# Swapping residues in an antibody Fv against a glyoxalase-like domain-containing protein

The target was a glyoxalase-like domain-containing protein from Lysobacter.

Target sequence: MINAHEQSEGRLFLQLYCHDQEQMAQFYESVLPFARVSDYIHGTGGGGEGYRHLVLARKDNGGAQIHLIHAKSWEEKALIGNLHFCVSVRRPLQIREFIEWRGLNVVAYHEAPWQETLVFQDPAGNTVSAVAFAPEVVGCGS

Starting Fv, numbered sequentially along each chain: VH: QVQLQQSGPELVRPGASVKMSCKASGYTFPIYMDHWVKQRPGQALEWIGMITNISGTVTLNQKFRGKATLNVDKSSNTAYMQLSSLTSEDSAVYYCARSESPILYWGQGTTLTVSS VL: DIQMTQSPASLSASVGETVTITCRASENVGNSVTWYQQKQGKSPQLLVYNANNLAEGVPSRFSGSGSGTQFSLKINSLQPEDFGGYFCQHRFLDPATFGGGTKLEVK

The two are predicted to dock like this:
Amino acid sequence: MINAHEQSEGRLFLQLYCHDQEQMAQFYESVLPFARVSDYIHGTGGGGEGYRHLVLARKDNGGAQIHLIHAKSWEEKALIGNLHFCVSVRRPLQIREFIEWRGLNVVAYHEAPWQETLVFQDPAGNTVSAVAFAPEVVGCGS
Amino acid sequence: QVQLQQSGPELVRPGASVKMSCKASGYTFPIYMDHWVKQRPGQALEWIGMITNISGTVTLNQKFRGKATLNVDKSSNTAYMQLSSLTSEDSAVYYCARSESPILYWGQGTTLTVSS
Amino acid sequence: DIQMTQSPASLSASVGETVTITCRASENVGNSVTWYQQKQGKSPQLLVYNANNLAEGVPSRFSGSGSGTQFSLKINSLQPEDFGGYFCQHRFLDPATFGGGTKLEVK
């Protein structure tokens, strides 16, 4: 469980704006190695309802978190689908089957001796690279 | 071509459990998912869930959490589904299917009858 | 859950006619709709995936169309082997919900 002390832990997180927080959470939980770890309201200083943060984290480490936020304003809606980031996985090809089964967009697949990479779009249109590195390459390992 | 052979019909009492099998034979790709689907007489198909061959990751329809358990045995190329705490609502034909997108192979179905 | 509303529930037609079956998704599912044929007593068979792609070995008289929430399966110049059941399914989110089905009968 992540609480008000999470900033003291030096944690990096991504904020992803989306139309549907549950849709996005289900995608990341089923396609990638994420699990829900927190669900809370972050206030804007008392002027409104605040924002629900649905928080996902890697199942097996203390890596970066993803905070899913429903986009309310026009400016926030313009941020939907605008991120590109990487996630380490064991077999990018297995992720491709998940993506293709769902009819989602596979952007690219690259295989080299040092790296296997699948590039795809999540339901909000963000570009995600699922990567596996060879053992002697420093990066997103398993 | 992959062929999926499902286990034979089951007649069981309420409250019991049953384990069904789905054996694959023939040529198969190294990456696939196995799906399970329920069909009661005269009703629509219901997707129960899926299991991956590499990681063994299970995704279940929430309606079947606590009801269905999915497993694979790679050495025999066989997928399994166990249904627990059976009631008359569980009487149906159950299909397994293997996706190697875009290709989808189907088993012949296993008929389950839950009768007191 | 995303619901798939399929219509008509039954349809009578003669060999040589052209028929259209429709499905409406309760939410936007993009192109993530699949069509199946199911003969009585048999398992389903894939016809169309991702809304408009024919599966391997499916005759060209079948076609799928649509995106978002409205989808159709069209069968041109019906053949005797085309009579039977037809189902749509979305695969956009779990559970991958099926439509109620259409029974296509010879007139």
């Amino acid at each position: 469980m992540i609480n008000a002390h999470e900033q003291s832990e030096g944690r990096l997180f991504l904020q992803l704006y989306c139309h549907d927080q549950e849709q996005m959470a289900q995608f990341y939980e089923s396609v990638l190695p994420f699990a829900r770890v927190s669900d809370y309201i972050h206030g804007t200083g008392g002027g409104g309802e605040g924002y629900r943060h649905l928080v996902l984290a890697r199942k097996d480490n203390g890596g970066a978190q993803i905070h899913l936020i429903h986009a309310k304003s026009w400016e926030e809606k313009a941020l939907i689908g605008n991120l590109h980031f990487c996630v380490s996985v064991r077999r990018p090809l297995q992720i491709r089957e998940f993506i293709e089964w769902r009819g989602l967009n596979v952007v690219a697949y690259h295989e080299a001796p040092w790296q296997e990479t699948l590039v795809f779009q999540d339901p909000a249109g963000n570009t995600v690279s699922a990567v596996a590195f060879a053992p002697e390459v420093v990066g997103c390992g398993s | 071509q992959v062929q999926l052979q499902q286990s034979g019909p089951e007649l069981v009492r309420p409250g019991a459990s049953v384990k069904m099998s789905c054996k694959a034979s023939g040529y198969t790709f190294p990456i696939y998912m196995d799906h399970w689907v329920k069909q009661r007489p005269g009703q629509a198909l219901e997707w129960i869930g899926m299991i991956t061959n590499i990681s063994g990751t299970v995704t279940l329809n929430q309606k079947f959490r606590g009801k269905a358990t999915l497993n694979v045995d790679k050495s025999s190329n066989t997928a399994y589904m166990q249904l627990s705490s059976l009631t008359s609502e569980d009487s149906a034909v159950y299909y397994c299917a293997r996706s190697e997108s875009p290709i989808l192979y189907w088993g012949q179905g296993t008929t389950l009858t839950v009768s007191s | 859950d995303i619901q798939m509303t399929q219509s008509p529930a039954s349809l009578s037609a003669s060999v040589g006619e052209t028929v259209t079956i429709t499905c409406r998704a309760s939410e936007n599912v993009g192109n993530s709709v699949t069509w199946y044929q199911q003969k009585q007593g048999k398992s389903p068979q894939l016809l169309v995936y991702n809304a408009n792609n024919l599966a391997e070995g499916v005759p060209s008289r079948f076609s799928g169309s649509g995106s978002g929430t409205q989808f159709s399966l069209k069968i041109n110049s019906l053949q005797p082997e085309d009579f039977g059941g037809y189902f749509c399914q979305h695969r956009f989110l779990d559970p991958a919900t099926f439509g109620g089905g259409t029974k296509l009968e010879v007139k």

The effect of every swap, like every structure, was inferred from computation rather than measured.

## Step 1: heavy L104->I / light S32->Q

Heavy L104 grazed target W101, and light S32 hydrogen-bonded to the backbone of target R102. Should both swaps be made, the prediction said, recognition of the target would deteriorate sharply.

The variant could not be placed reliably, so its contacts were unknown. Glutamine may have been too long to reproduce serine's hydrogen bond, but either swap could have been responsible. The starting design remained the running best.

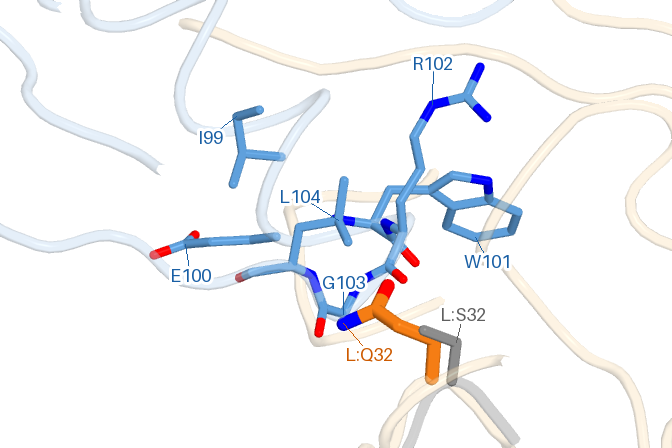
Light S32->Q laid onto the earlier pose beside target I99 through L104, with the old side chain gray, the new one orange and the target's residues blue. Throughout, dashed lines are the polar contacts of just the one model drawn; only those that persist from model to model count as bonds in the text.

## Step 2: heavy E100->D / light R91->W

Heavy E100 had only marginal contact with target E97, while light R91 lay against target W101. The binder with these swaps was a far weaker predicted hit than the running best and was dropped.

No dependable pose emerged. A rigid indole might not have fitted where the flexible arginine lay, though the shortened heavy-chain acid could also have contributed.

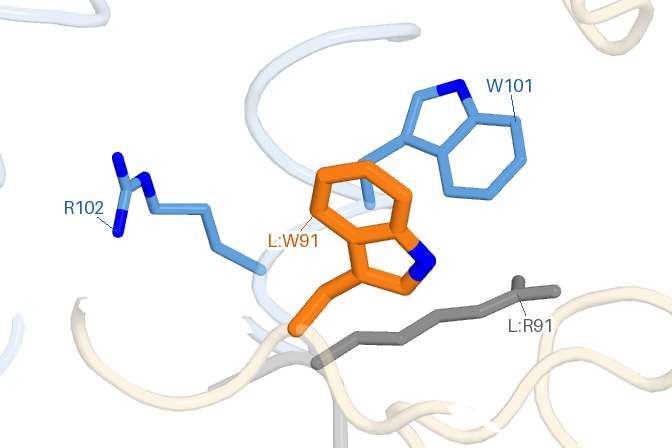
Light R91->W with target W101 and R102.

## Step 3: light N50->V

Light N50, in CDR-L2, brushed target E100 and G103. With valine there, the binder was predicted to bind as before, so asparagine stayed.

Valine rested against target G103. This position probably sat at the rim of the interface, where a little extra packing was worth little.

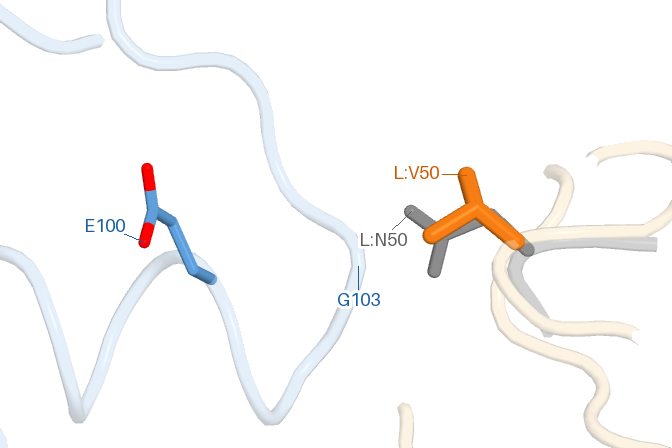
Light N50->V with target E100 and G103.

## Step 4: heavy S99->D

Heavy S99, in CDR-H3, hydrogen-bonded to target E97 and touched target W101. The predicted effect of aspartate was much weaker binding, and the swap was discarded.

There was no trustworthy pose to inspect. The likely trouble was that a hydroxyl able to donate a hydrogen bond had become a negative charge right beside the target's glutamate.

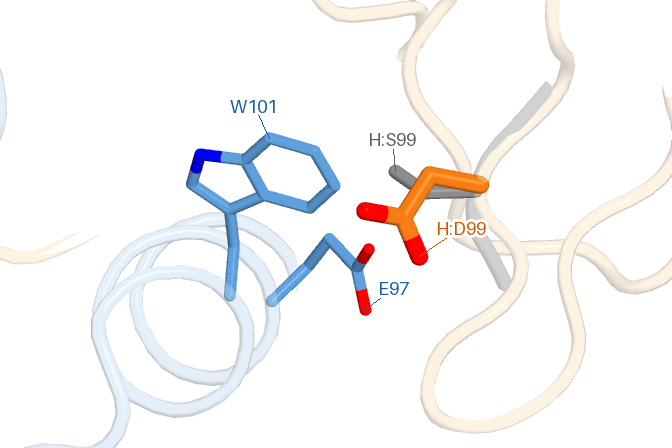
Heavy S99->D laid onto the earlier pose, with target E97 and W101.

## Step 5: heavy I54->L / light D94->N

Heavy I54 leaned on target Q94, and light D94 formed a salt bridge with target R102. The computed verdict was that this pair seemed to hurt binding badly, so neither swap was kept.

The binding mode became uncertain. Neutral asparagine cannot form a salt bridge, which made it the natural suspect, but it was never tried apart from the leucine.

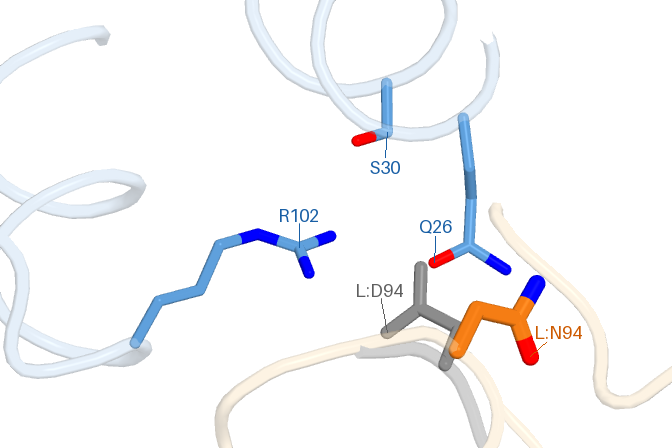
Light D94->N laid onto the earlier pose, with target Q26, S30 and R102.

## Step 6: light R91->L / light F92->S

In CDR-L3, light R91 contacted target W101. Light F92 touched target Q23 and L104, and its backbone hydrogen-bonded to target R102. When modelled binding was examined, the result was a large loss relative to the running best, still the starting design.

The variant found no convincing placement. Shrinking two neighbouring side chains and removing a charge may have stripped too much from this loop.

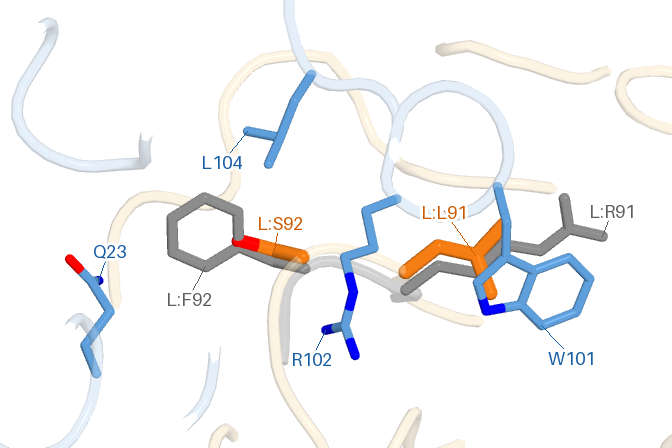
Light R91->L / light F92->S laid onto the earlier pose, with target Q23, W101, R102 and L104.

## Step 7: light F92->L

This swap changed only the phenylalanine lying against target Q23 and L104. With it made, recognition of the target was expected to improve greatly, and the variant became the running best.

Light L92 kept the backbone hydrogen bond to target R102 and the packing against target L104, though not against Q23. Nearby, light E27 gained a hydrogen bond to target Q23, and light L93 reached target F27. A smaller but still hydrophobic side chain plausibly let the surrounding loops settle better.

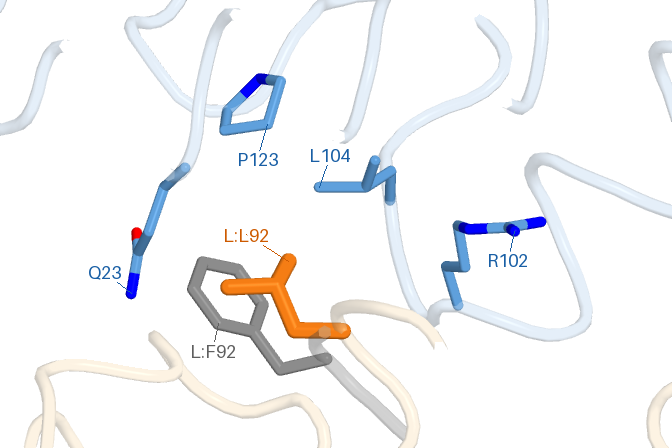
Light F92->L with target Q23, R102, L104 and P123.

## Step 8: heavy T52->D

Heavy T52, in CDR-H2, sat against target Q94 and F98. The aspartate variant came out as a far weaker predicted hit than the running best, so threonine stayed.

No reliable complex was obtained. Pressing a carboxylate against the ring of target F98 would probably have cost it its water without offering a charged partner.

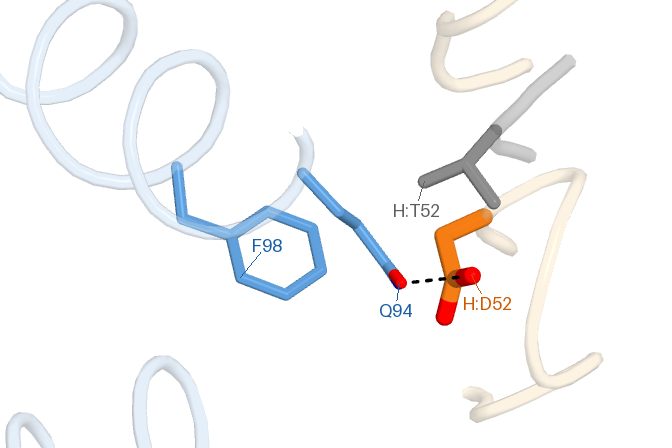
Heavy T52->D with target Q94 and F98.

## Step 9: heavy S99->P

Heavy S99 offered a hydrogen bond to target E97 and packing to target W101. Carrying proline, the binder was predicted to bind less readily, and the swap was set aside.

Proline still touched target W101 but lost the hydrogen bond. Across the interface, light E27, L92 and L93 lost their contacts with target Q23, L104 and F27, respectively. The missing hydroxyl or a stiffer loop may have shifted the whole Fv.

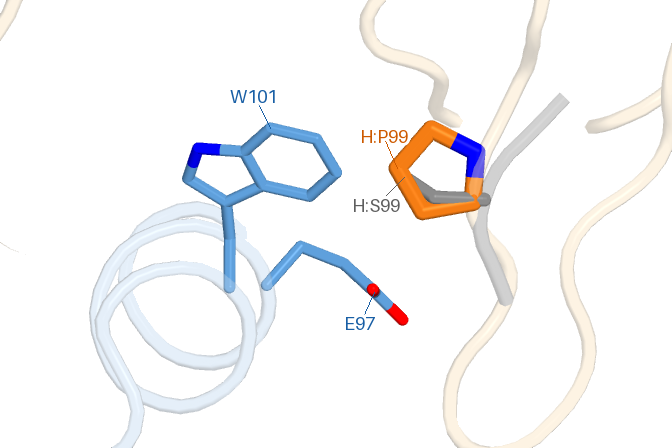
Heavy S99->P with target E97 and W101.

## Step 10: heavy I54->W

In the running best, heavy I54 of CDR-H2 rested on target R91. The expected effect of tryptophan was stronger binding, and it joined light L92 in a new running best.

Heavy W54 spread over target Q94, E97 and F98 and hydrogen-bonded to Q94. Light L92 picked up target Q23, while heavy T52 lost target Q94 and light E27 lost its hydrogen bond. Engaging the helix around target Q94, with a side chain capable of polar contact, probably outweighed those losses.

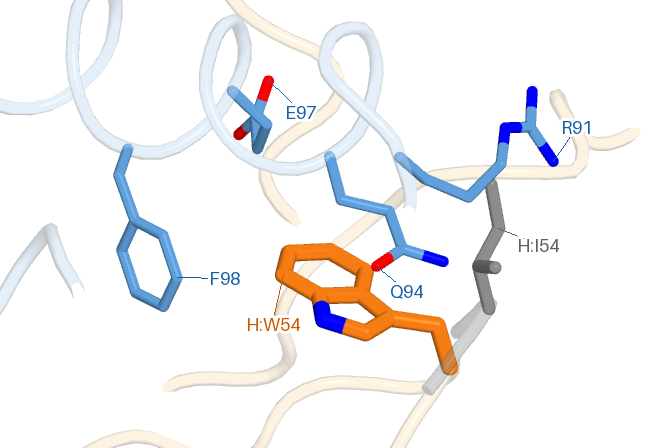
Heavy I54->W with target R91, Q94, E97 and F98.

## Step 11: heavy F29->P / light L93->R

Heavy F29 touched target L93, while the light chain's own L93 lay against target Q23 and Q26. In the prediction these swaps seemed to hurt binding, and they were not carried forward.

Proline made no lasting target contact, and arginine only skimmed target Q26 and R102. Light N28 and L92 both let go of target Q23, although heavy S101 gained target W101. Lost hydrophobic packing was a plausible cause, but the blame could not be divided between the sites.

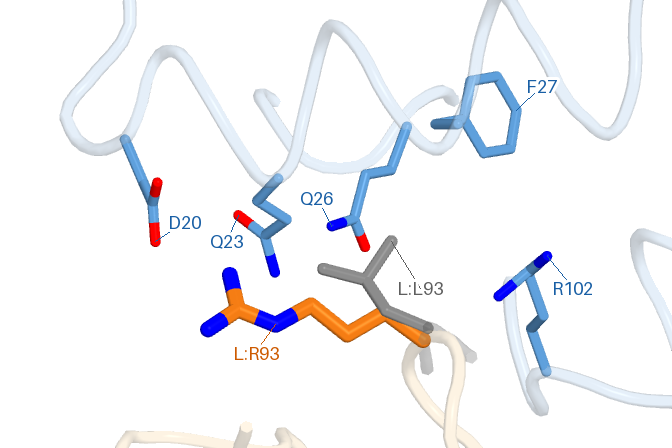
Light L93->R with target D20, Q23, Q26, F27 and R102.

## Step 12: heavy I31->V / heavy S101->G

Heavy I31, in CDR-H1, contacted target L93 and Q94. Heavy S101, in CDR-H3, hydrogen-bonded to target E97 through both backbone and side chain, and touched target E100. Computed binding showed a gain over the running best, which this variant replaced.

Valine kept both contacts and added target E97. Glycine retained only the backbone hydrogen bond, and heavy L104 now packed against target W101. Trimming side chains may have let the heavy chain fit the helix more closely, though neither swap was tested alone.

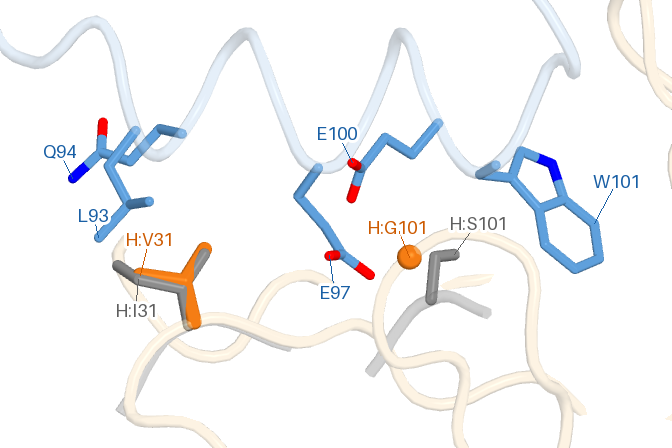
Heavy I31->V / heavy S101->G with target L93, Q94, E97, E100 and W101.

## Step 13: heavy M33->L

Heavy M33, in CDR-H1, nestled among target E97, F98 and W101. Should leucine replace it, recognition was predicted to continue essentially unaltered, so methionine stayed.

Leucine reached the same residues. Light R91 gained contact with target R102, while heavy L104 lost target W101. The site apparently accepted either of these similarly sized hydrophobic side chains.

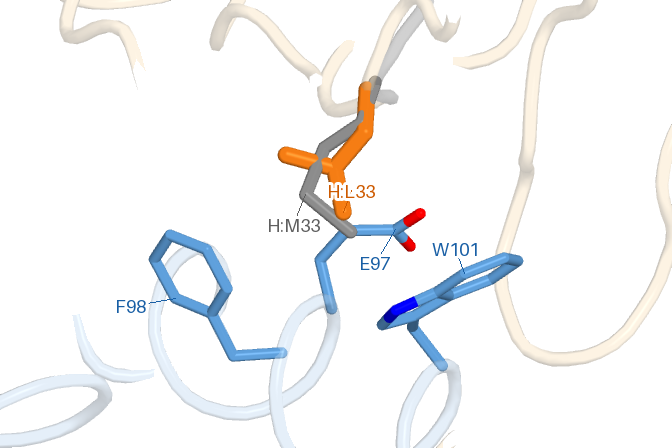
Heavy M33->L with target E97, F98 and W101.

## Step 14: heavy T52->P

By now heavy T52 touched only target F98. The binder with proline was a comparable predicted hit, and the running best did not change.

Proline kept that contact, and nothing changed among the others. Taken with the aspartate result, this suggested that the position needed a compact, uncharged surface more than a hydroxyl.

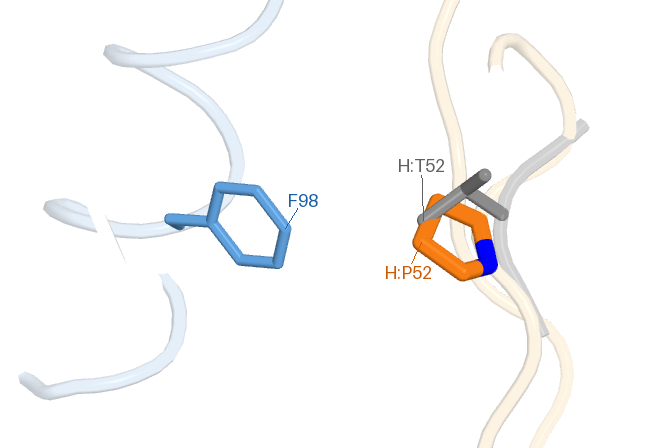
Heavy T52->P with target F98.

## Step 15: heavy G101->Y

Heavy G101 held target E97 through a backbone hydrogen bond. Given tyrosine, the binder was modelled as binding much less readily, so glycine stayed.

Tyrosine preserved that bond and added packing against target E100, while heavy L104 lost target W101. Those contacts hardly explained so large a drop. The loop may have depended on glycine's small size or backbone freedom.

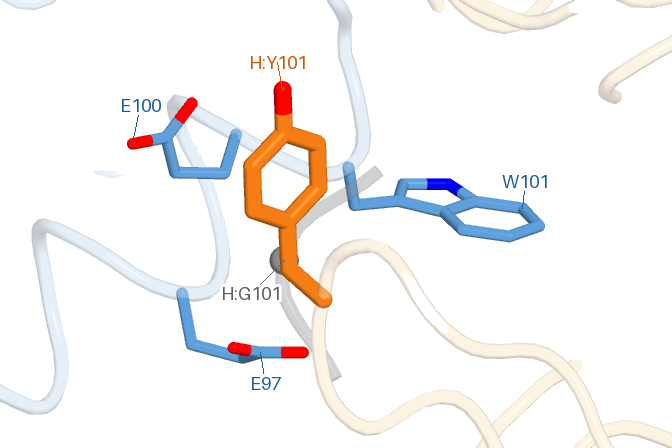
Heavy G101->Y with target E97, E100 and W101.

## Step 16: heavy W54->S / heavy G56->D

Heavy W54 covered target Q94, E97 and F98, whereas heavy G56 had no persistent target contact. Predicted binding showed parity with the running best, and the pair was not adopted.

Serine hydrogen-bonded to target Q94, heavy T52 regained its contact with that residue, and aspartate found no steady partner. These contacts may have offset the lost ring, although an indirect contribution from the aspartate could not be excluded.

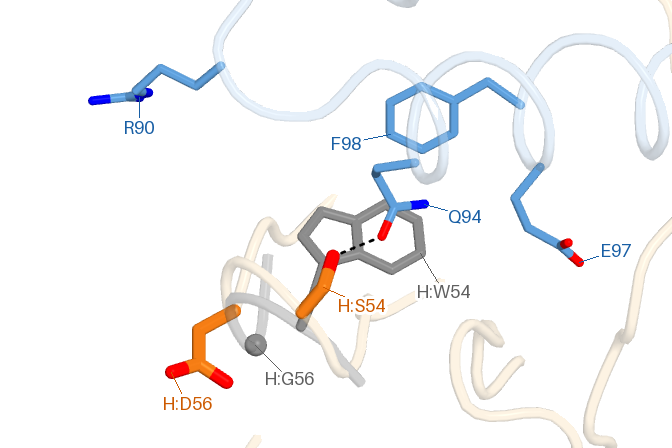
Heavy W54->S / heavy G56->D with target R90, Q94, E97 and F98.

## The final design: heavy I31->V / heavy I54->W / heavy S101->G / light F92->L

The design from step 12 was the best overall, with a confidently modelled interface and far better predicted binding than the start.

Final sequence: VH: QVQLQQSGPELVRPGASVKMSCKASGYTFPVYMDHWVKQRPGQALEWIGMITNWSGTVTLNQKFRGKATLNVDKSSNTAYMQLSSLTSEDSAVYYCARSEGPILYWGQGTTLTVSS VL: DIQMTQSPASLSASVGETVTITCRASENVGNSVTWYQQKQGKSPQLLVYNANNLAEGVPSRFSGSGSGTQFSLKINSLQPEDFGGYFCQHRLLDPATFGGGTKLEVK

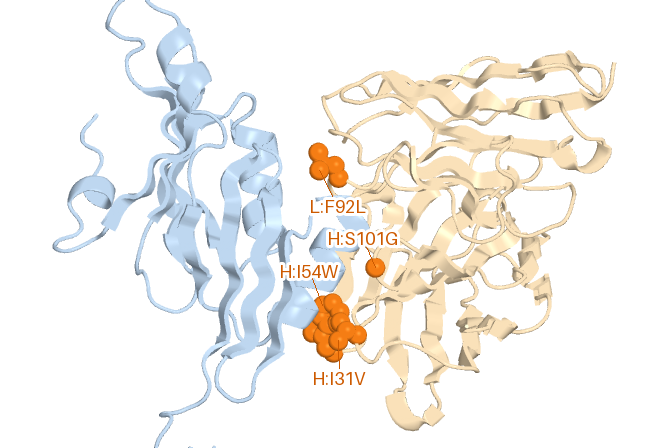
The whole final complex, with the target pale blue, the binder pale orange and the side chains that differ from the start as orange spheres.

## What this target wants from a binder

The predictions favored a largely uncharged heavy-chain surface against the helix bearing target L93, Q94, E97, F98 and W101. Heavy M33, H35, S99 and L104, with light R91, surrounded target W101, while heavy M33, M50, T52 and W54 covered target F98. Heavy 33 accepted methionine or leucine, and heavy 52 threonine or proline. Heavy 54 did well with tryptophan reaching target Q94, though serine paired with heavy D56 matched it. Small residues were favored in CDR-H3: serine at heavy 99 and glycine at heavy 101, the latter arriving together with valine at heavy 31.

On the light chain, the favored design had leucines at 92 and 93 against target Q23, Q26, F27 and L104. It held target R102 through light S32, the backbone of light L92 and a salt bridge from light D94.

The clearest things to avoid were aspartate at heavy 52 or 99, proline at heavy 99 and tyrosine at heavy 101. Replacing light S32, R91, L93 or D94, or heavy F29, also went with poorer predicted binding, but only in paired swaps, so those warnings were less certain.